# Changing a minibinder against an IPExxxVDY family protein

The target is an IPExxxVDY family protein from Myroides.

Target sequence: MEILYVIIVLHAENKQAFTIELKTLFPFATIEYVAYEENSLLLLSINIDEICWTDFDFSVFFLEDKIASFSRNHPYLKIGVINKIGQVDMCFYDSYILKNKQIVFEYAELYKGYIPLLKELLGQNDDRPLAVFDAIFTQG

Starting binder: MSRIERALRRAEHVIDFAEKNGISSAEQVRLAREAIEKIKSGKVTEEEIHDLLSYLRDELGFPEITLNALFNLFLAVIN

Predicted structure:
């Protein structure tokens, strides 16, 4: 099982415009909105399977290239990218944050390896509960 | 870090994860590392990578996560 997540922190403006743009770039993706404190997160989810090497457009390599292009077009935006790899109860998380096509944070870890990325993306330094994100990133 | 280096690092992590968690056999790990060296050489064509990944999947039962990682390495090498 492999899933690519893209996370954008929004302050309520341009939510519909970003949704339209992201659906155009990733028509096969699921897009959700997650409320967290005073912010709204736009969460894009892409299931990666063996079809990625029979149809190059679904490969993580080209998907990350599209994400990088989106990052260049929105250089003020921090974009979280999480590649979840493994099985439902046994996953590796390879994650990074893009700003203006540059990797400004990266972290790779087993078991909830998405937590350091979320803290960095949301500007959180405490042990505040992130239970809403556990339900999102630990589901298979 | 280059795109090749990132793709290689990811492929190595996936192979190590699959070994550590009993997803891949020792023989599958050995063959996956041999595939990495072949792909890194830059001599693998688009037709050859498809045949290789199909063989690893159909005849050797490689896990999907490993096949994806090898393909992403191939794409990084040829682009």
């Amino acid at each position: 099982m492999e899933i690519l997540y893209v996370i954008i922190v929004l302050h309520a403006e341009n939510k519909q415009a970003f949704t339209i743009e992201l659906k155009t770039l990733f028509p096969f993706a699921t897009i959700e909105y997650v409320a967290y404190e005073e912010n709204s997160l736009l969460l894009l989810s892409i299931n990666i399977d063996e079809i990625c090497w029979t149809d190059f457009d679904f490969s993580v390599f080209f998907l990350e290239d599209k994400i990088a292009s989106f990052s260049r077009n929105h250089p003020y935006l921090k974009i979280g990218v999480i590649n979840k790899i493994g099985q439902v109860d046994m996953c590796f998380y390879d994650s990074y944050i893009l700003k203006n096509k540059q990797i400004v944070f990266e972290y790779a870890e087993l078991y909830k390896g998405y937590i350091p990325l979320l803290k960095e993306l949301l500007g959180q330094n405490d042990d505040r509960p992130l239970a809403v994100f556990d339900a999102i990133f630990t589901q298979g | 870090m280059s795109r090749i280096e990132r793709a290689l690092r990811r492929a190595e992590h996936v192979i190590d994860f699959a070994e550590k968690n009993g997803i891949s056999s020792a023989e599958q790990v050995r063959l996956a590392r041999e595939a990495i060296e072949k792909i890194k050489s830059g001599k693998v064509t688009e037709e050859e990578i498809h045949d290789l990944l199909s063989y690893l999947r159909d005849e050797l039962g490689f896990p999907e996560i490993t096949l994806n990682a090898l393909f992403n390495l191939f794409l990084a090498v040829i682009n």

Every structure and binding effect here is a computed prediction, and none was measured.

## 1. L53I, R57L and A76F

Together, L53I, R57L and A76F badly hurt predicted binding. In the starting binder, Leu53 and Arg57 of helix 3 lay against the target's Trp53, and Ala76 of helix 4 against its Phe61. The variant could not be placed reliably on the target, so its contacts offered no explanation.

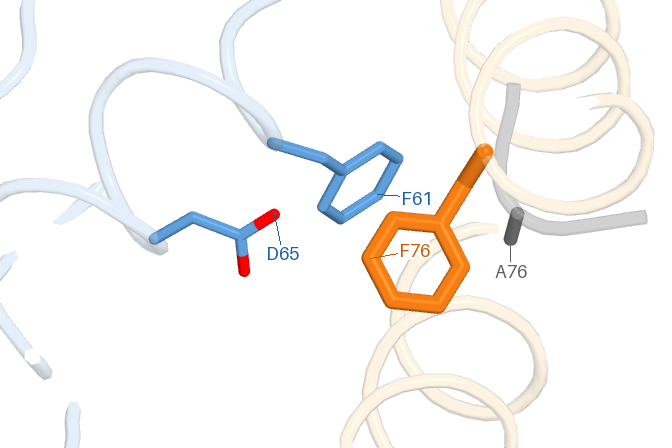
The binder's A76F near target Phe61 and Asp65, with the old side chain in gray, the new in orange and target residues in blue. Dashes in these pictures mark polar contacts in a single prediction; only those that persist from model to model count as bonds in the text.

## 2. E64N and N79V

It seemed that E64N and N79V left predicted affinity far lower. The binder's Glu64, in helix 4, had touched target Glu50, whereas asparagine found no lasting partner. Valine at loop position 79 still met target Phe61. The binder's Phe17 also left target Phe92, but neither change could be singled out.

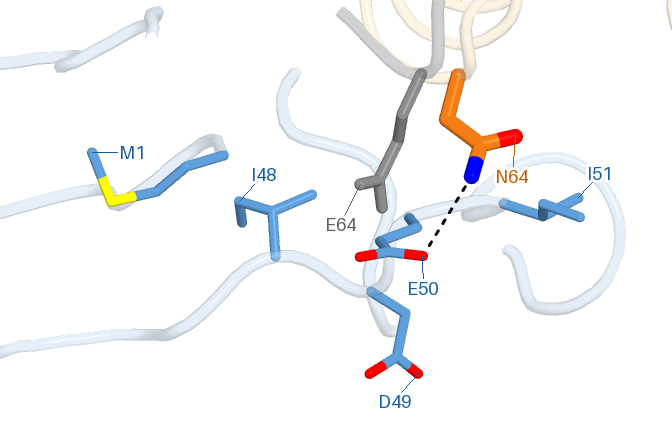
E64N near target Ile48, Asp49, Glu50 and Ile51.

## 3. E46V and I65Y

The E46V and I65Y variant was predicted to bind more strongly than the parent. Val46, in helix 3, kept the contact with target Phe56, a ring better suited to a nonpolar neighbor. In helix 4, Ile65 had reached only target Ile85, while the larger tyrosine added Met1 and Gly86. Either could have helped, and both were carried forward.

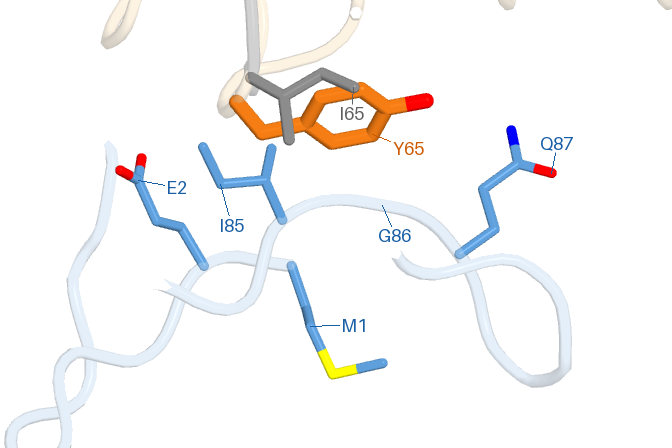
I65Y near target Met1, Ile85 and Gly86.

## 4. H13N, F71K and N72D

H13N, F71K and N72D likely made a looser binder in the model. Asn13, in helix 1, only grazed target Phe92, where histidine had packed. In helix 4, Lys71 gave up target Cys52 but hydrogen-bonded to the backbone of Trp53, Asp55 and Phe58. Asp72 kept its backbone bonds and added one to target Ser59, yet brought a negative charge near Glu2. That repulsion or the lost packing may have outweighed the new bonds.

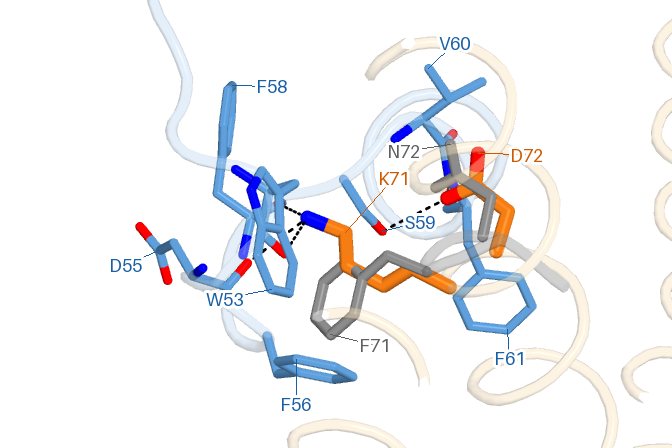
F71K and N72D near target Trp53, Asp55, Phe58, Ser59, Val60 and Phe61.

## 5. D16A, S54T and F71L

Predicted binding strength with D16A, S54T and F71L was lower than the parent's. Binder position 16 stayed clear of the target, and position 54 still only brushed its Trp53. Phe71 had covered target Cys52, Trp53, Phe56 and Ser59, but leucine reached just the two rings. Losing coverage with no hydrogen bond in return was one plausible cost.

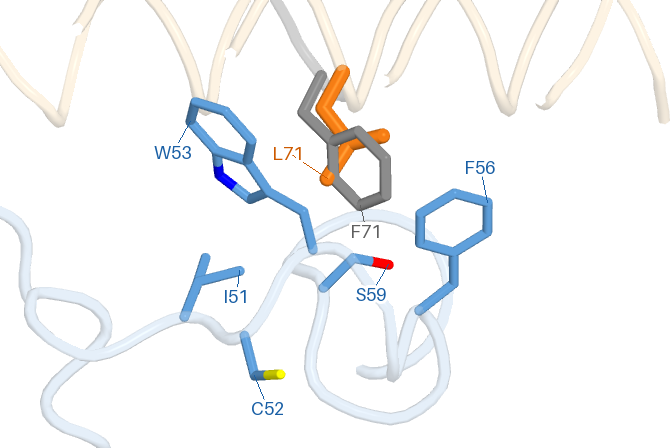
F71L near target Cys52, Trp53, Phe56 and Ser59.

## 6. V46R and N72D

For V46R with N72D, the predicted verdict was an impaired binder. Arginine lost the contact Val46 had made with target Phe56. Asp72 kept its backbone bonds but stopped packing against target Phe61 and again sat near Glu2. Both aspartate variants had fallen behind, which suggested charge repulsion, though neither isolated it.

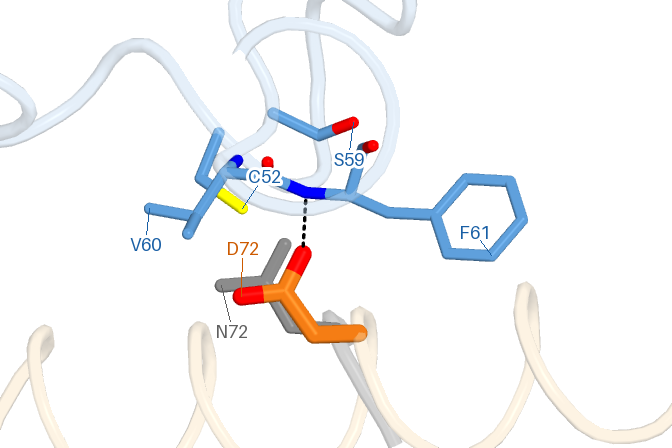
N72D near target Ser59, Val60 and Phe61.

## 7. K20A, S54A and F74H

The combination of K20A, S54A and F74H helped predicted binding. Binder positions 20 and 74 had no stable target contact before or after, and position 54 still just skimmed Trp53. Elsewhere, the binder's Arg6 gained a salt bridge to target Glu64, and His13 reached Leu110. The effect may have been indirect, perhaps through alanine's preference for helices. This variant became the parent.

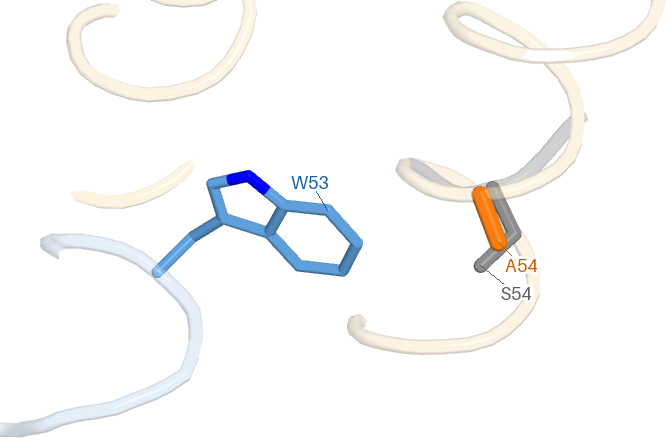
S54A near target Trp53.

## 8. E64P

E64P appeared to leave predicted affinity about where it was. In this parent the binder's Glu64 hydrogen-bonded to target Trp53, while proline only grazed Ile51. That bond therefore seemed dispensable, as did the lost bridge from binder Arg6 to target Glu64. The parent was kept.

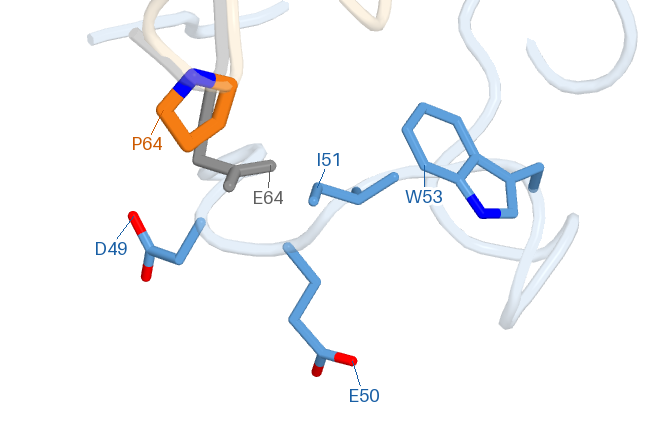
E64P near target Ile51 and Trp53.

## 9. F71K

With F71K alone, modelled binding was stronger than the parent's. Lysine gave up much of phenylalanine's packing but stayed against target Phe56 and hydrogen-bonded to the backbone of Trp53. This suited a loop offering both rings and backbone oxygens, since lysine has a greasy stem and a tip that donates hydrogen bonds.

The binder's Ile49 and Ala54 also settled against target Phe56 and Trp53, respectively, and Arg6 switched from target Glu64 to Glu106. F71K was carried forward, and its companions in variant 4 now looked likelier causes of that decline, although the parents differed.

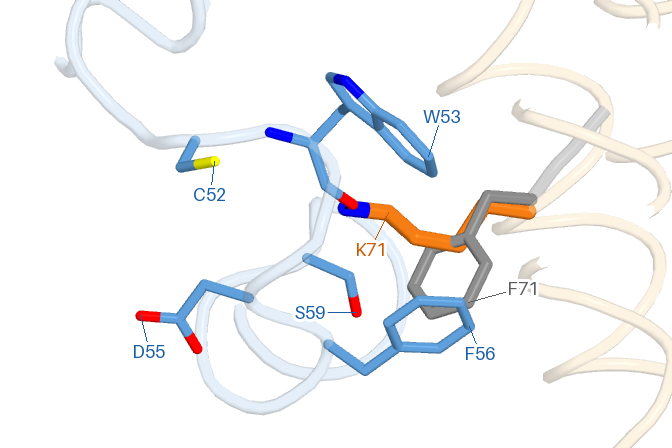
F71K near target Cys52, Trp53, Phe56 and Ser59.

## 10. V14I and Y65F

V14I and Y65F were expected to make a much looser binder. Val14, in helix 1, had skimmed target Ile85, whereas isoleucine met Phe92. Phe65, lacking tyrosine's hydroxyl, kept target Ile85 but traded Met1 and Gly86 for Met90 and Phe92. The binder shifted and helix 1 lost its bonds to target Glu106, so the new nonpolar contacts may have come at the expense of the overall fit.

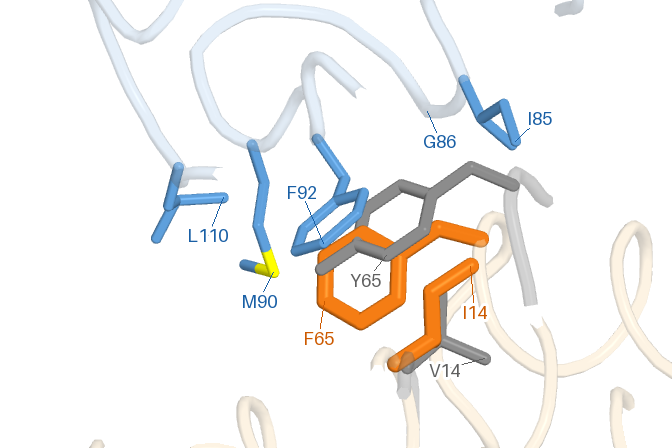
Y65F and V14I near target Ile85, Gly86, Met90 and Phe92, with the old binder laid onto the new pose.

## 11. H13R

Predicted binding strength for H13R was far below the parent's. Histidine had rested on target Phe92 and Leu110. Arginine kept Phe92, swapped Leu110 for Ala108 and formed a salt bridge with Asp94. However, the binder's Met1 and Arg6 both lost target Glu106, and Arg3 lost its bond to the Phe61 backbone. The longer side chain may have disturbed helix 1.

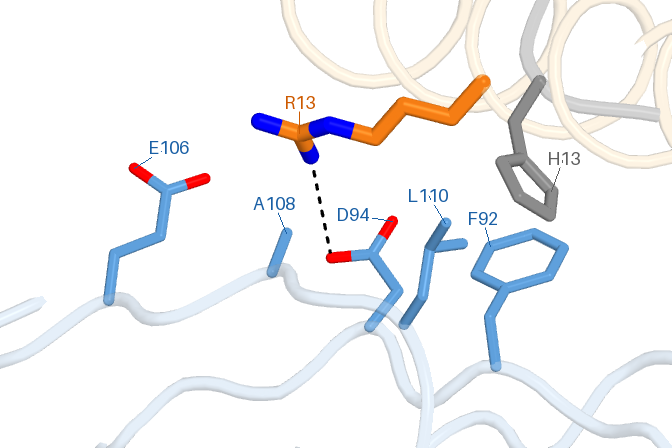
H13R near target Phe92, Asp94, Ala108 and Leu110.

## 12. R3F, L67Y and A76Y

The computed verdict on R3F, L67Y and A76Y was a severely impaired binder. Arg3 had bonded to the target's Phe61 backbone and paired with Asp65. Phenylalanine could do neither and lay against Leu98 and Ile103. Tyr67, in helix 4, lost leucine's contact with target Trp53. Tyr76 kept target Phe61 and added a hydrogen bond to Glu64, evidently too little to compensate.

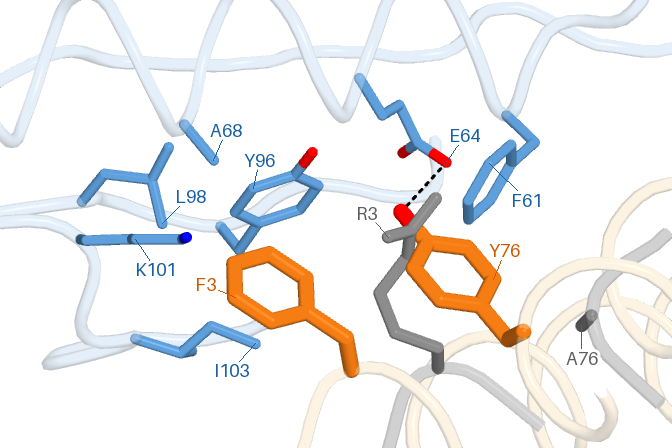
R3F and A76Y near target Phe61, Glu64, Leu98 and Ile103.

## 13. L53A, E64K and K71R

Combining L53A, E64K and K71R hurt predicted binding. Ala53 still touched target Trp53, though with less surface to offer. Lys64 left that ring for the backbone of target Asp49 and Ile51, while Arg71 preserved lysine's backbone bond. The binder's His50 and Ala54 also lost Trp53, so thinner packing around the tryptophan was a possible cause.

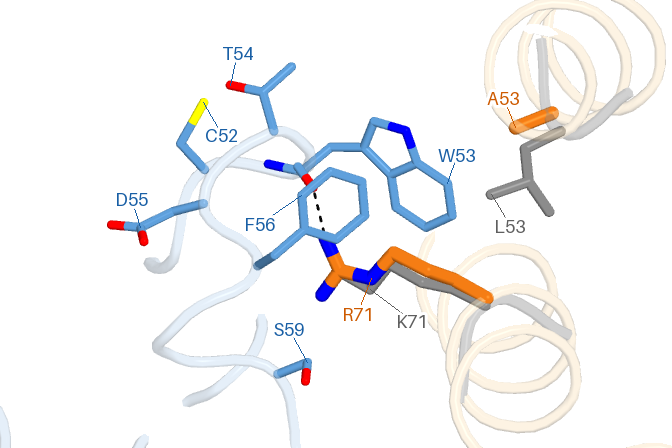
K71R and L53A near target Trp53 and Phe56.

## 14. F17M, Y65M and L75M

F17M, Y65M and L75M seemed to leave modelled affinity much lower. The binder's Met17 moved from target Gln87 and Met90 to Ile85, Gly86 and Phe92. Met65 only brushed target Met1, losing most of tyrosine's coverage. Met75 kept all three of leucine's phenylalanine partners, which made the two lost rings the likelier suspects.

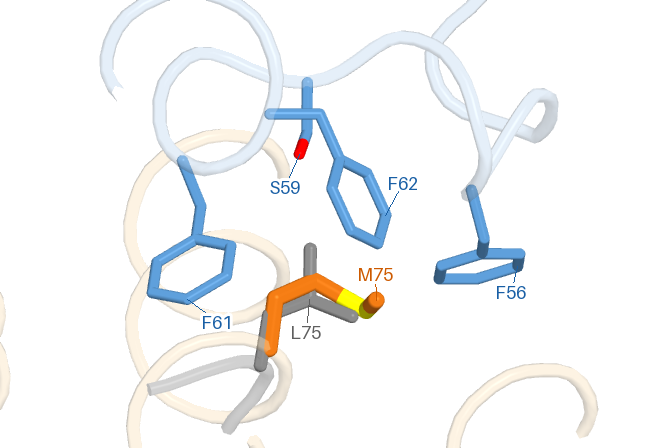
L75M near target Phe56, Phe61 and Phe62.

## 15. R10N and F17Y

The R10N and F17Y variant was predicted to bind far more weakly than the parent. Arg10 had formed salt bridges to target Glu64 and Asp94 and a hydrogen bond to Asn83. Short, neutral asparagine bonded only to Asp94. Tyr17 left target Gln87 and Met90 for Leu110 and Tyr111, and the binder shifted. Losing a positive charge between two acids was probably costly, though it was not tested alone.

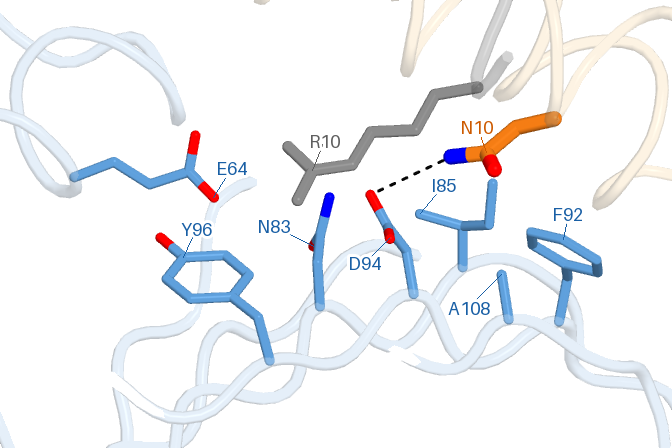
R10N near target Glu64, Asn83, Phe92 and Asp94.

## 16. L67Y

L67Y by itself likely made a far looser binder in the model. Leucine had packed against target Trp53, but tyrosine again found no consistent partner. The binder moved, and helix 1 lost target Glu106. The bulkier ring apparently did not fit, which could also explain part of the decline in variant 12.

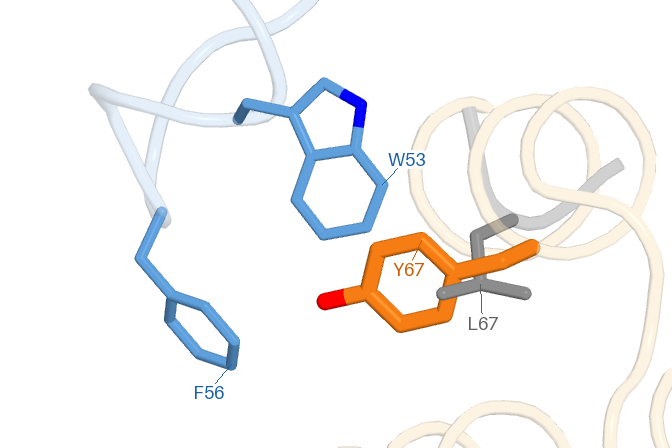
L67Y near target Trp53 and Phe56.

## 17. E34S and N72E

Computed binding strength with E34S and N72E fell well below the parent's. Binder position 34, in helix 2, stayed off the target. Asn72 had bonded to the target's Phe61 backbone, while Glu72 bonded to Ser59 and the Val60 backbone. The binder's Arg3 lost its own bond to Phe61. Every variant with an acid at 72 had now fared worse, though always alongside other changes.

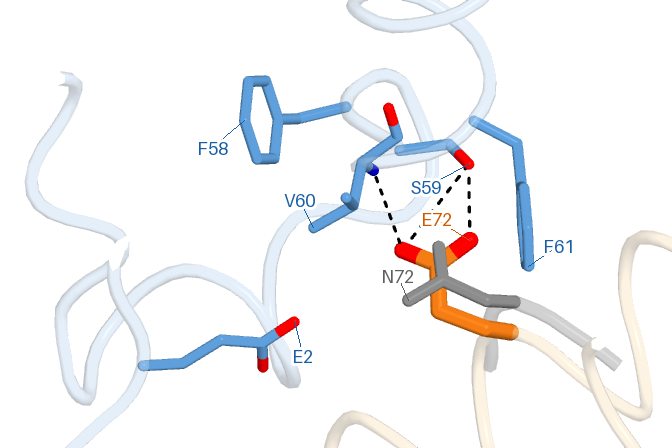
N72E near target Ser59, Val60 and Phe61.

## 18. L75V

For L75V, the predicted verdict was a greatly impaired binder. Leu75, in helix 4, had contacted target Phe56, Phe61 and Phe62, but valine reached only Ser59. The binder's Lys71 also lost its bond to the Trp53 backbone. Valine was probably too short for this aromatic cluster, which both leucine and methionine could reach.

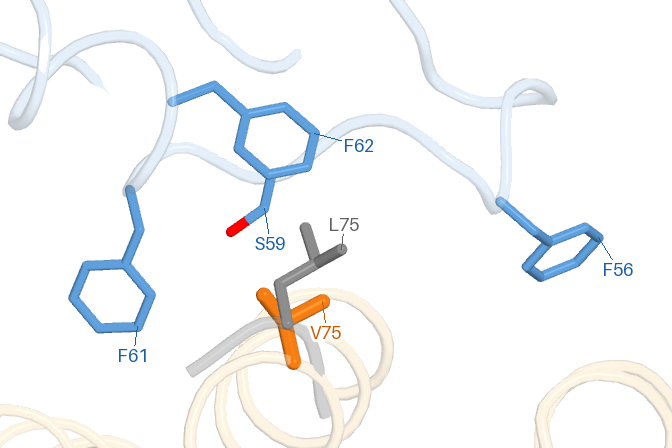
L75V near target Phe56, Ser59, Phe61 and Phe62.

## 19. R6K

R6K sharply hurt predicted binding despite preserving the charge. Arg6 had lain against target Tyr96 and paired with Glu106. Lysine turned to target Phe61 and Glu64, and the binder's Met1 and Arg3 lost hydrogen bonds. Arginine's flat, wide tip may have been needed to engage the ring and the acid together.

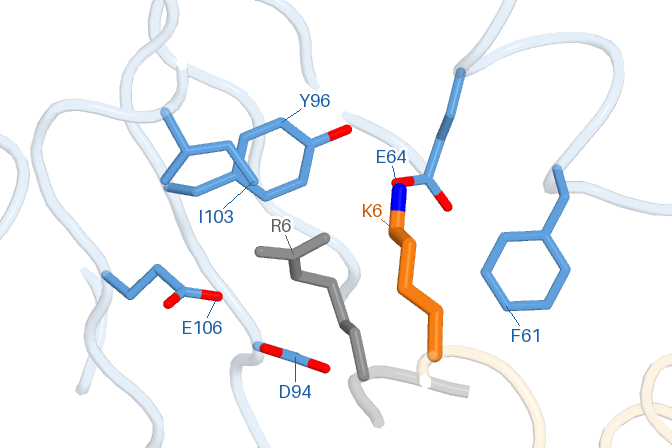
R6K near target Phe61, Glu64, Tyr96 and Glu106.

## What this target wants

The best design was variant 9, carrying K20A, E46V, S54A, I65Y, F71K and F74H. It was predicted to bind far better than the start, with a confidently modelled interface.

Final binder: MSRIERALRRAEHVIDFAEANGISSAEQVRLAREAIEKIKSGKVTVEEIHDLLAYLRDELGFPEYTLNALKNLHLAVIN

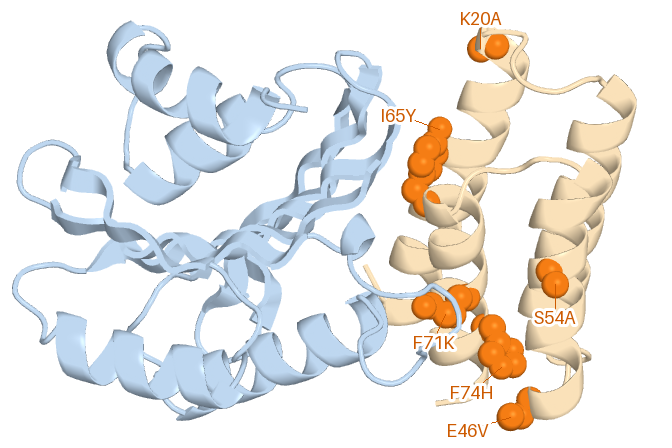
The final complex, with the target in pale blue, the binder in pale orange and side chains that differ from the start as orange spheres.

On helix 1, the predictions favored arginines at binder positions 3, 6 and 10, facing the target's Asp65, Glu106, and Glu64 and Asp94, respectively. They also favored keeping His13 against target Phe92 and Leu110, and Phe17 against Gln87 and Met90.

On helices 3 and 4, they favored nonpolar side chains of the right size: Leu53 and Leu67 at target Trp53, Leu75 in the phenylalanine cluster, and Tyr65 across Met1, Ile85 and Gly86. Lys71 and neutral Asn72 supplied hydrogen bonds to the target's backbone.

Single changes argued against lysine at binder position 6, arginine at 13, tyrosine at 67 and valine at 75. Combined changes cast doubt on acids at 72 and large rings at 76. Overall, the predictions favored preserving the existing network of contacts, since a new salt bridge or nonpolar patch often came with losses elsewhere.